# A nanobody against a betaproteobacterial serine hydrolase, variant by variant

The starting design is a 125-residue nanobody (VHH) modelled against the loops of a serine hydrolase domain-containing protein from Betaproteobacteria. All structures and binding effects here are computed, not measured.

Target sequence: MDTAAHSLELRQSGPRLLQGAAGDMEVIFDVPVRSPVGMAIVAHPQPLLGGHAMHKVPHLLARALCEAGWIVARPNFRGVGRSAGAHAAGIGETEDVLALREHLVDGYPSLRLGLLGFSFGAFVQARVARALAEGGTPAWRVCLAGMPAGEVAGQRHYDTPANVPDALVVHGESDERVPLASVFEWARPRAQPVVVVPGADHFFTGRLHILRALVLSHFAG

Starting design: EVQLVESGGGLVQAGGSLRLFCAASGFTFSKASFAWLRQAPGKRREWVAYIHSAGVTFPADSVRDRFTISRDNAKNTVSLQMNSLKPEDTAIYFCAATEEEEPENIRTEEAYDHWGQGTQVTVSS

Backbone model:
Amino acid sequence: MDTAAHSLELRQSGPRLLQGAAGDMEVIFDVPVRSPVGMAIVAHPQPLLGGHAMHKVPHLLARALCEAGWIVARPNFRGVGRSAGAHAAGIGETEDVLALREHLVDGYPSLRLGLLGFSFGAFVQARVARALAEGGTPAWRVCLAGMPAGEVAGQRHYDTPANVPDALVVHGESDERVPLASVFEWARPRAQPVVVVPGADHFFTGRLHILRALVLSHFAG
Amino acid sequence: EVQLVESGGGLVQAGGSLRLFCAASGFTFSKASFAWLRQAPGKRREWVAYIHSAGVTFPADSVRDRFTISRDNAKNTVSLQMNSLKPEDTAIYFCAATEEEEPENIRTEEAYDHWGQGTQVTVSS
């Protein structure tokens, strides 16, 4: 009959500590002033490069979606900030996002869930999107910006999953961290469209407004 | 000329605490990121903790619950609070800095452009 209801309740923007896959998980929430139209998880870039939830790219995306009426959650991945655990090259970080998703769905079961990621965070979100689709609960919309695939700078390799449903894939033409060619090789077998921003570097420097517009259009439906 | 000068090292009993300081000069402190690394006798230098210019911290898993890295932009100092010290924490502790926004790998020596001379921490059993 009555079950203990410890569901997530978000009344205002700010950081929260939630139970994650590796212990405490620090999550930065942006809560819209009006009734939310949906919820989204925005994943940050590579912790090994100093990436974190307040990085300029995930921050811009979170603010844009929140202004458009979305609840936005930006987890600090394991080993970043107040989040417990250690960097796990995308495997453990996938579990971090899945744990966060469970909190969100439990607290807001009627809201659709979007997934967005930048760089390393895009790789993680691709993994999460595949896992959710295979489990019968696909994400509403997915955005993968600057996503590493295959060999990238710094001798890193990414086994980026194929066939990510409803994904907007955005990449900078002049990205020196993740070569556009690597993303094309990832995209080619399924003819996945890739939206290329001419002249943009990995961080979309001077072109973040373009990324913002693409994301807002994609998530509007 | 960039200088990083560590202080606060010394001899401490197991279970005790110690606070290291790193005074930085010769660059824009607020735009730099810092790390502490340590080298135990006969071992390779190992990463201990990193603090981004934005203040976000990245502690090594082995010290997460015991060591805290912090920064004071007004005093141009970085510190490492070390609690519950163990004999295996005995090492020379180095302060290191980078002005790159995203270095190749914050856990490696190659990420850092500037280094202090190190300060010895000895934890007796």

Numbering runs sequentially along each chain, not by an antibody scheme. In the binder's CDR2, His52 and Val56 rest against the target's own His52. Binder Thr57 shares a backbone hydrogen bond with target Gly81, and Phe58 lies among target Pro47, Gly50, Gly51, His52 and Val80. Framework Arg64 hydrogen-bonds to the backbone of target Gly79. In CDR3, Glu102 hydrogen-bonds to target His55, while Ile106 and Arg107 cover target Leu48 through Gly50.

Each variant is built on and compared with the reference, the best design so far. All substitutions are in the binder.

## Ile106Met

Ile106 sits against target Leu49 and Gly50. Does Ile106Met damage binding?

It does; predicted binding suffers, and the reference stands. The variant has no reliable placement on the target. A flexible methionine may fit this loop less well than a compact, branched isoleucine.

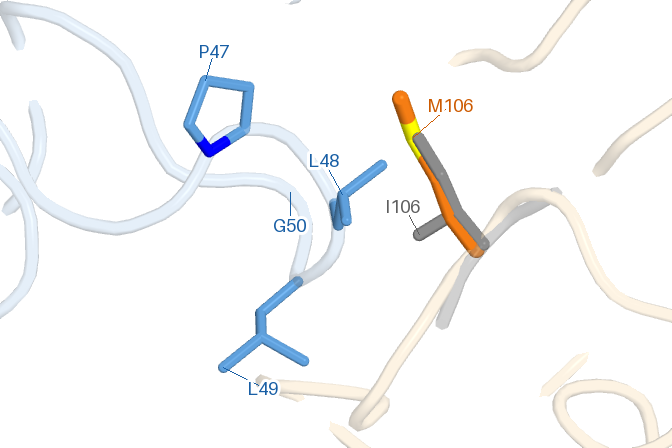
Ile106Met overlaid on the earlier pose, with the old side chain gray, the new one orange and target Pro47, Leu48, Leu49 and Gly50 blue. Here and below, any dashes link polar atoms that lie close in one sampled model; only those that persist from model to model count as bonds in the text.

## Glu101Trp

Glu101, in CDR3, has no steady contact with the target. How does Glu101Trp change affinity?

It probably lowers it, according to the prediction, so glutamate stays. The modelled complex becomes uncertain, and the contacts do not explain the loss.

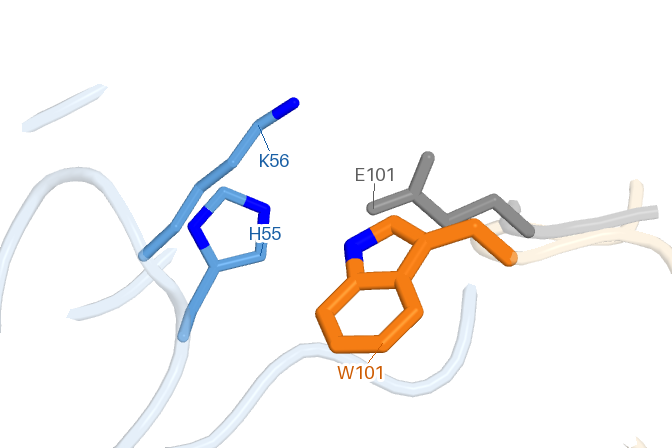
Glu101Trp with target His55 and Lys56.

## Arg107Ser

Arg107 leans on target Leu48. Does Arg107Ser weaken binding?

Yes, it is predicted to, and the reference is unchanged. No dependable binding arrangement emerges. Serine may be too short to cover the leucine as arginine's hydrocarbon stem can.

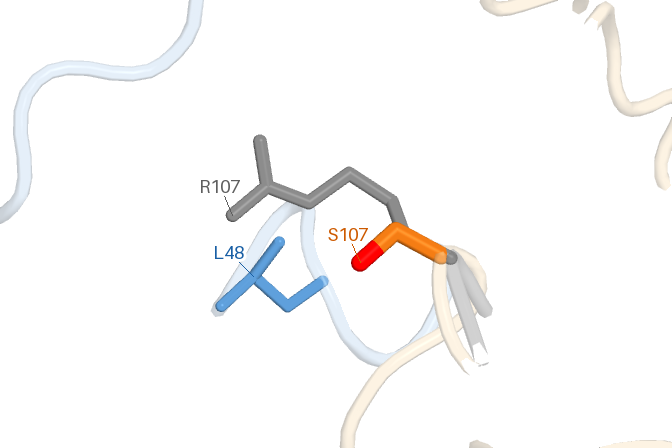
Arg107Ser overlaid on the earlier pose, with target Leu48.

## Thr57Pro

Thr57 pairs its backbone with that of target Gly81. Is Thr57Pro bad news for binding?

No, good news: predicted binding rises sharply, and this variant becomes the reference. Proline keeps the hydrogen bond and also nestles against Gly81. Its ring restricts backbone motion, which may hold CDR2 in a shape suited to this loop.

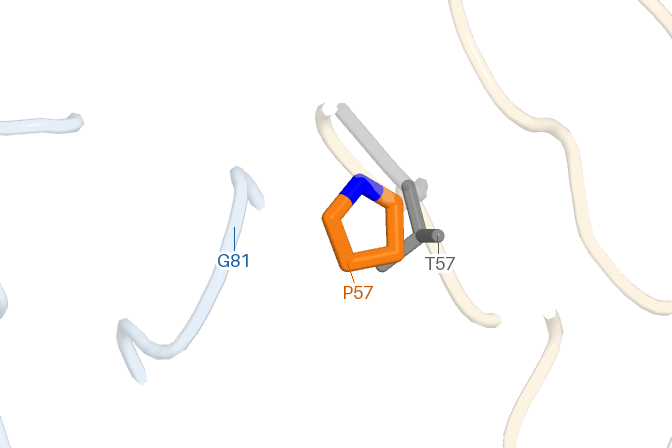
Thr57Pro with target Gly81.

## Arg107Gln

Arg107 still contacts target Leu48. Is it true that Arg107Gln would impair recognition?

Not true; modelled recognition improves, and the substitution joins Thr57Pro in the reference. Glutamine preserves the Leu48 contact, and binder framework Asp61 now meets target Gly85. Taken with the serine result, this suggests that the position needs enough length to reach the leucine but no positive charge.

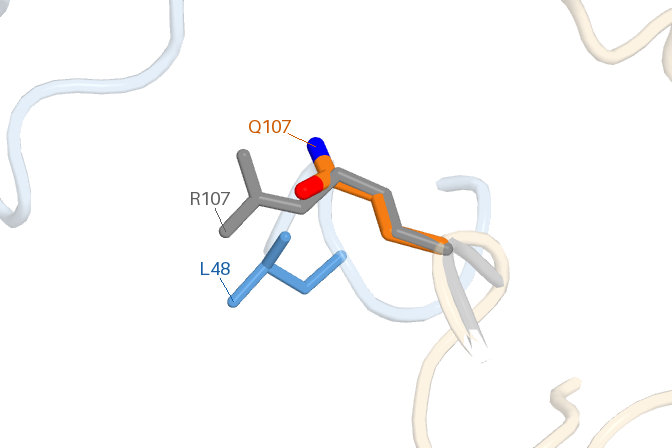
Arg107Gln with target Leu48.

## Ile106Tyr

Ile106 now lies against target Leu48 and shares a backbone hydrogen bond with it. Would an Ile106Tyr variant bind better or worse than the reference?

Much worse; predicted binding drops steeply, and isoleucine stays. The variant cannot be placed with confidence. Since both methionine and the bulky tyrosine lose ground, this spot probably favors isoleucine's compact shape.

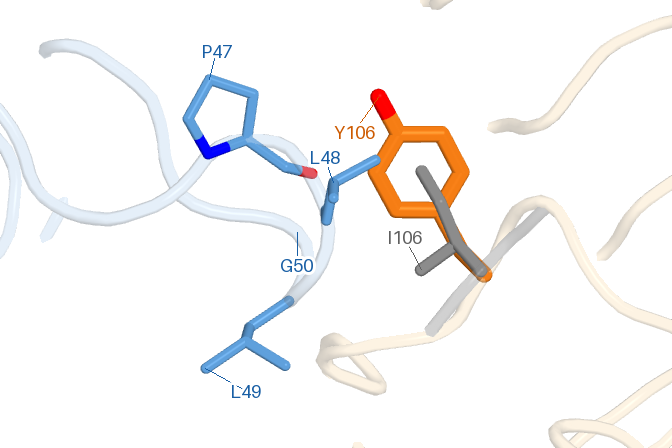
Ile106Tyr overlaid on the earlier pose, with target Pro47, Leu48, Leu49 and Gly50.

## Phe58Tyr

Phe58 fits against target Pro47, Gly50 and Val80. Does Phe58Tyr harm binding?

It does; computed binding suffers, so phenylalanine remains. Tyrosine keeps those contacts and hydrogen-bonds to the backbones of target Gly50 and Gly51. Binder Arg64 also gains contact with target Gly79 and a hydrogen bond to the Gly81 backbone. These gains do not explain the decline, though stripping water from the hydroxyl may cost more than its bonds repay.

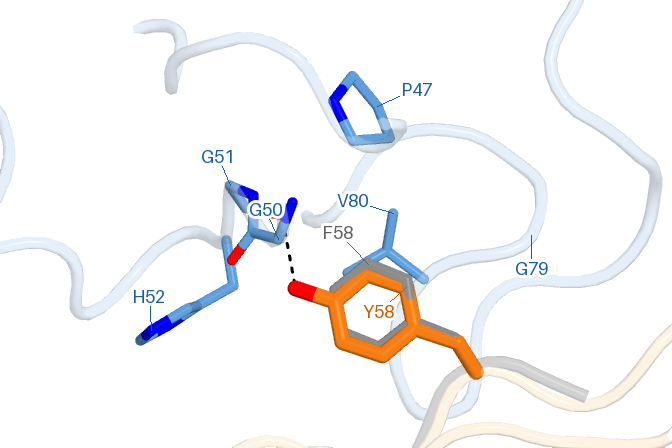
Phe58Tyr with target Pro47, Gly50, Gly51, His52, Gly79 and Val80.

## His52Gln

Binder His52 touches target Gly50 and His52. What does His52Gln do to affinity?

It is expected to lower it greatly, and histidine is kept. No trustworthy model of the complex results. The flat imidazole ring may supply a fit that flexible glutamine cannot.

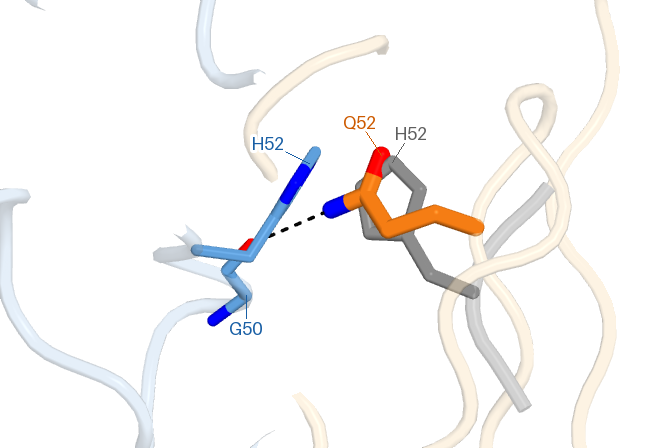
Binder His52Gln with target Gly50 and His52.

## Glu104Arg

Glu104, in CDR3, only grazes target Leu48, Leu49 and Arg156. Does Glu104Arg weaken binding?

No, it strengthens predicted binding, and the reference now carries it alongside Thr57Pro and Arg107Gln. Arginine itself merely brushes the leucines. However, binder Pro103 and Ile106 gain contact with target Leu49, and binder Arg64 hydrogen-bonds to the backbone of target Gly81. The benefit may be indirect, with the charge reversal helping the acidic CDR3 settle differently.

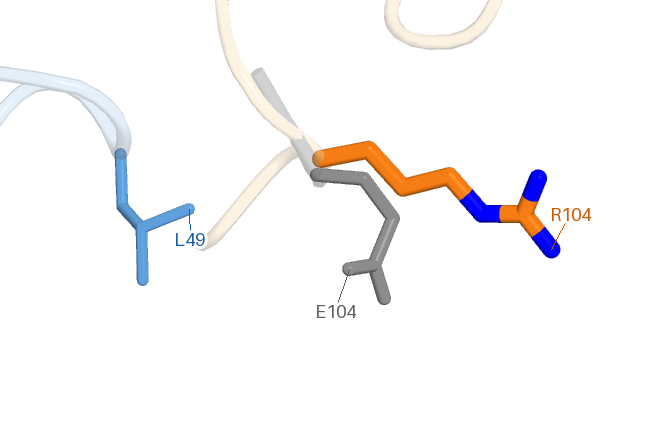
Glu104Arg with target Leu49.

## Tyr50Phe

Tyr50, in CDR2, rests on target Gly50. Is Tyr50Phe bad news for binding?

No, it is neutral news: predicted binding is about the same, and the reference keeps tyrosine. Phenylalanine only skims Gly50. Binder Asp61 and Glu102 lose contact with target Gly85 and Arg177, respectively, and binder Arg64 loses its bond to target Gly81. Neither the hydroxyl nor these contacts seem essential.

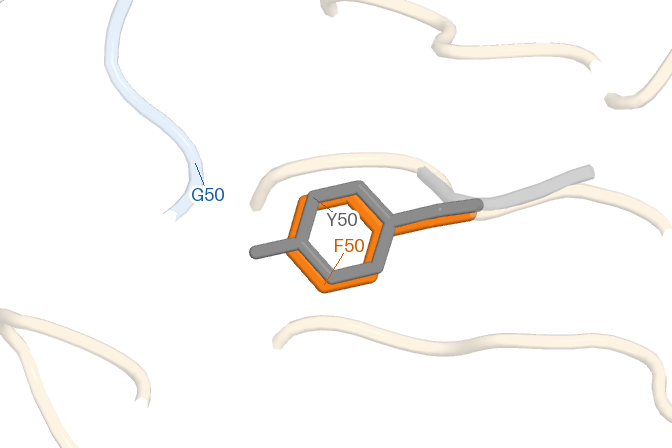
Tyr50Phe with target Gly50.

## Glu101Leu

In the current reference, Glu101 forms a salt bridge with Lys56, on a target helix. Is it true that Glu101Leu would impair recognition?

True, modelled recognition is severely impaired, and glutamate stays. Leucine finds no steady partner. Binder His52 and Phe58 leave target Gly50, with Phe58 picking up target Leu48, Gly79 and His87, while binder Asp61 leaves target Gly85. The charge pair may help align the interface, although tryptophan's loss before any steady bridge appears suggests that glutamate also supports CDR3's shape.

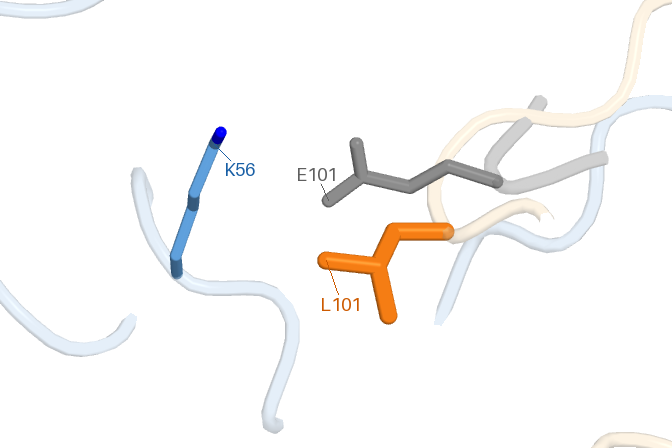
Glu101Leu with target Lys56.

## His52Gln on the current reference

Binder His52 still meets target Gly50 and His52. With Glu104Arg now present, would a His52Gln variant bind better or worse than the reference?

Far worse; computed binding again falls heavily, and histidine remains. This time glutamine keeps those contacts and hydrogen-bonds to the Gly50 backbone. Binder Arg64 trades its bonds to the backbones of target Gly81 and Ser83 for a bond to Gly85 and contact with Ala86. Binder Glu102 gains a salt bridge with target Lys56, while binder Asp61 loses target Gly85. The rearrangement suggests that histidine's ring helps seat the nanobody.

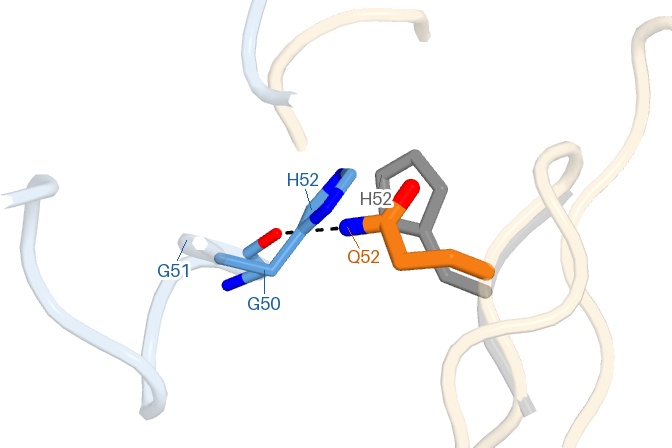
Binder His52Gln with target Gly50, Gly51 and His52.

## Pro103Leu

Pro103, in CDR3, presses against target Leu49. Does Pro103Leu damage binding?

It does; predicted binding suffers badly, and proline is retained. Leucine scarcely reaches Leu49, and binder Arg64 loses its bond to the backbone of target Gly81. Proline probably sets a turn that a larger hydrophobic side chain cannot maintain.

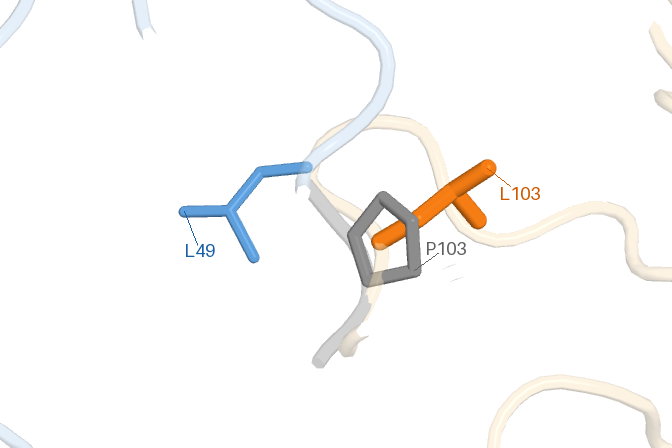
Pro103Leu with target Leu49.

## Pro59Tyr

Pro59, in CDR2, makes only glancing contact with target Gly79 and Gly81. How does Pro59Tyr change affinity?

It is predicted to lower it, so the reference stands. Tyrosine just brushes Gly79. Binder Tyr50 and His52 lose contact with target Gly50, as does binder Asp61 with target Gly85. This proline may matter mainly by positioning its neighbors.

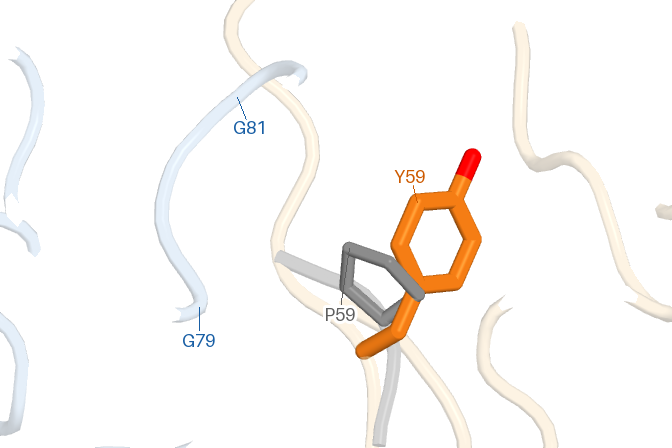
Pro59Tyr with target Gly79 and Gly81.

## The final design and what this target wants

The best design overall combines Thr57Pro, Glu104Arg and Arg107Gln. Its predicted binding is far better than the starting design's, and its interface is modelled with confidence.

Final design: EVQLVESGGGLVQAGGSLRLFCAASGFTFSKASFAWLRQAPGKRREWVAYIHSAGVPFPADSVRDRFTISRDNAKNTVSLQMNSLKPEDTAIYFCAATEEEEPRNIQTEEAYDHWGQGTQVTVSS

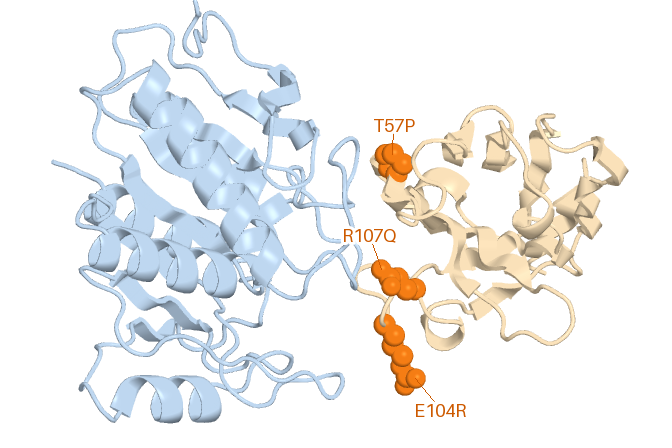
The whole final complex, with the target pale blue, the binder pale orange and the side chains that differ from the start as orange spheres.

The predictions favor a firmly shaped CDR2 against the target's glycine-rich loops. That means histidine at binder position 52 against target Gly50 and His52, proline at 57 against target Gly81, and phenylalanine at 58 among target Pro47, Gly50, Gly51 and Val80. Proline at 59 appears to support them, while position 50 accepts tyrosine or phenylalanine. Binder Val56, Asp61 and Arg64 extend this surface, though no variant tests them.

In CDR3, the predictions favor proline at 103, compact isoleucine at 106 and neutral glutamine at 107 over target Leu48 and Leu49, with arginine preferred to glutamate at 104. Binder Glu101 supplies a negative charge for target Lys56, and the untested Glu102 pairs with target Arg177.

They disfavor removing the acid at 101, lengthening or enlarging 106, shrinking 107 to serine, adding a hydroxyl at 58, exchanging the ring at 52 for an amide, and putting larger residues in place of the prolines at 59 and 103. On this surface, extra hydrogen bonds alone do not ensure better predicted binding.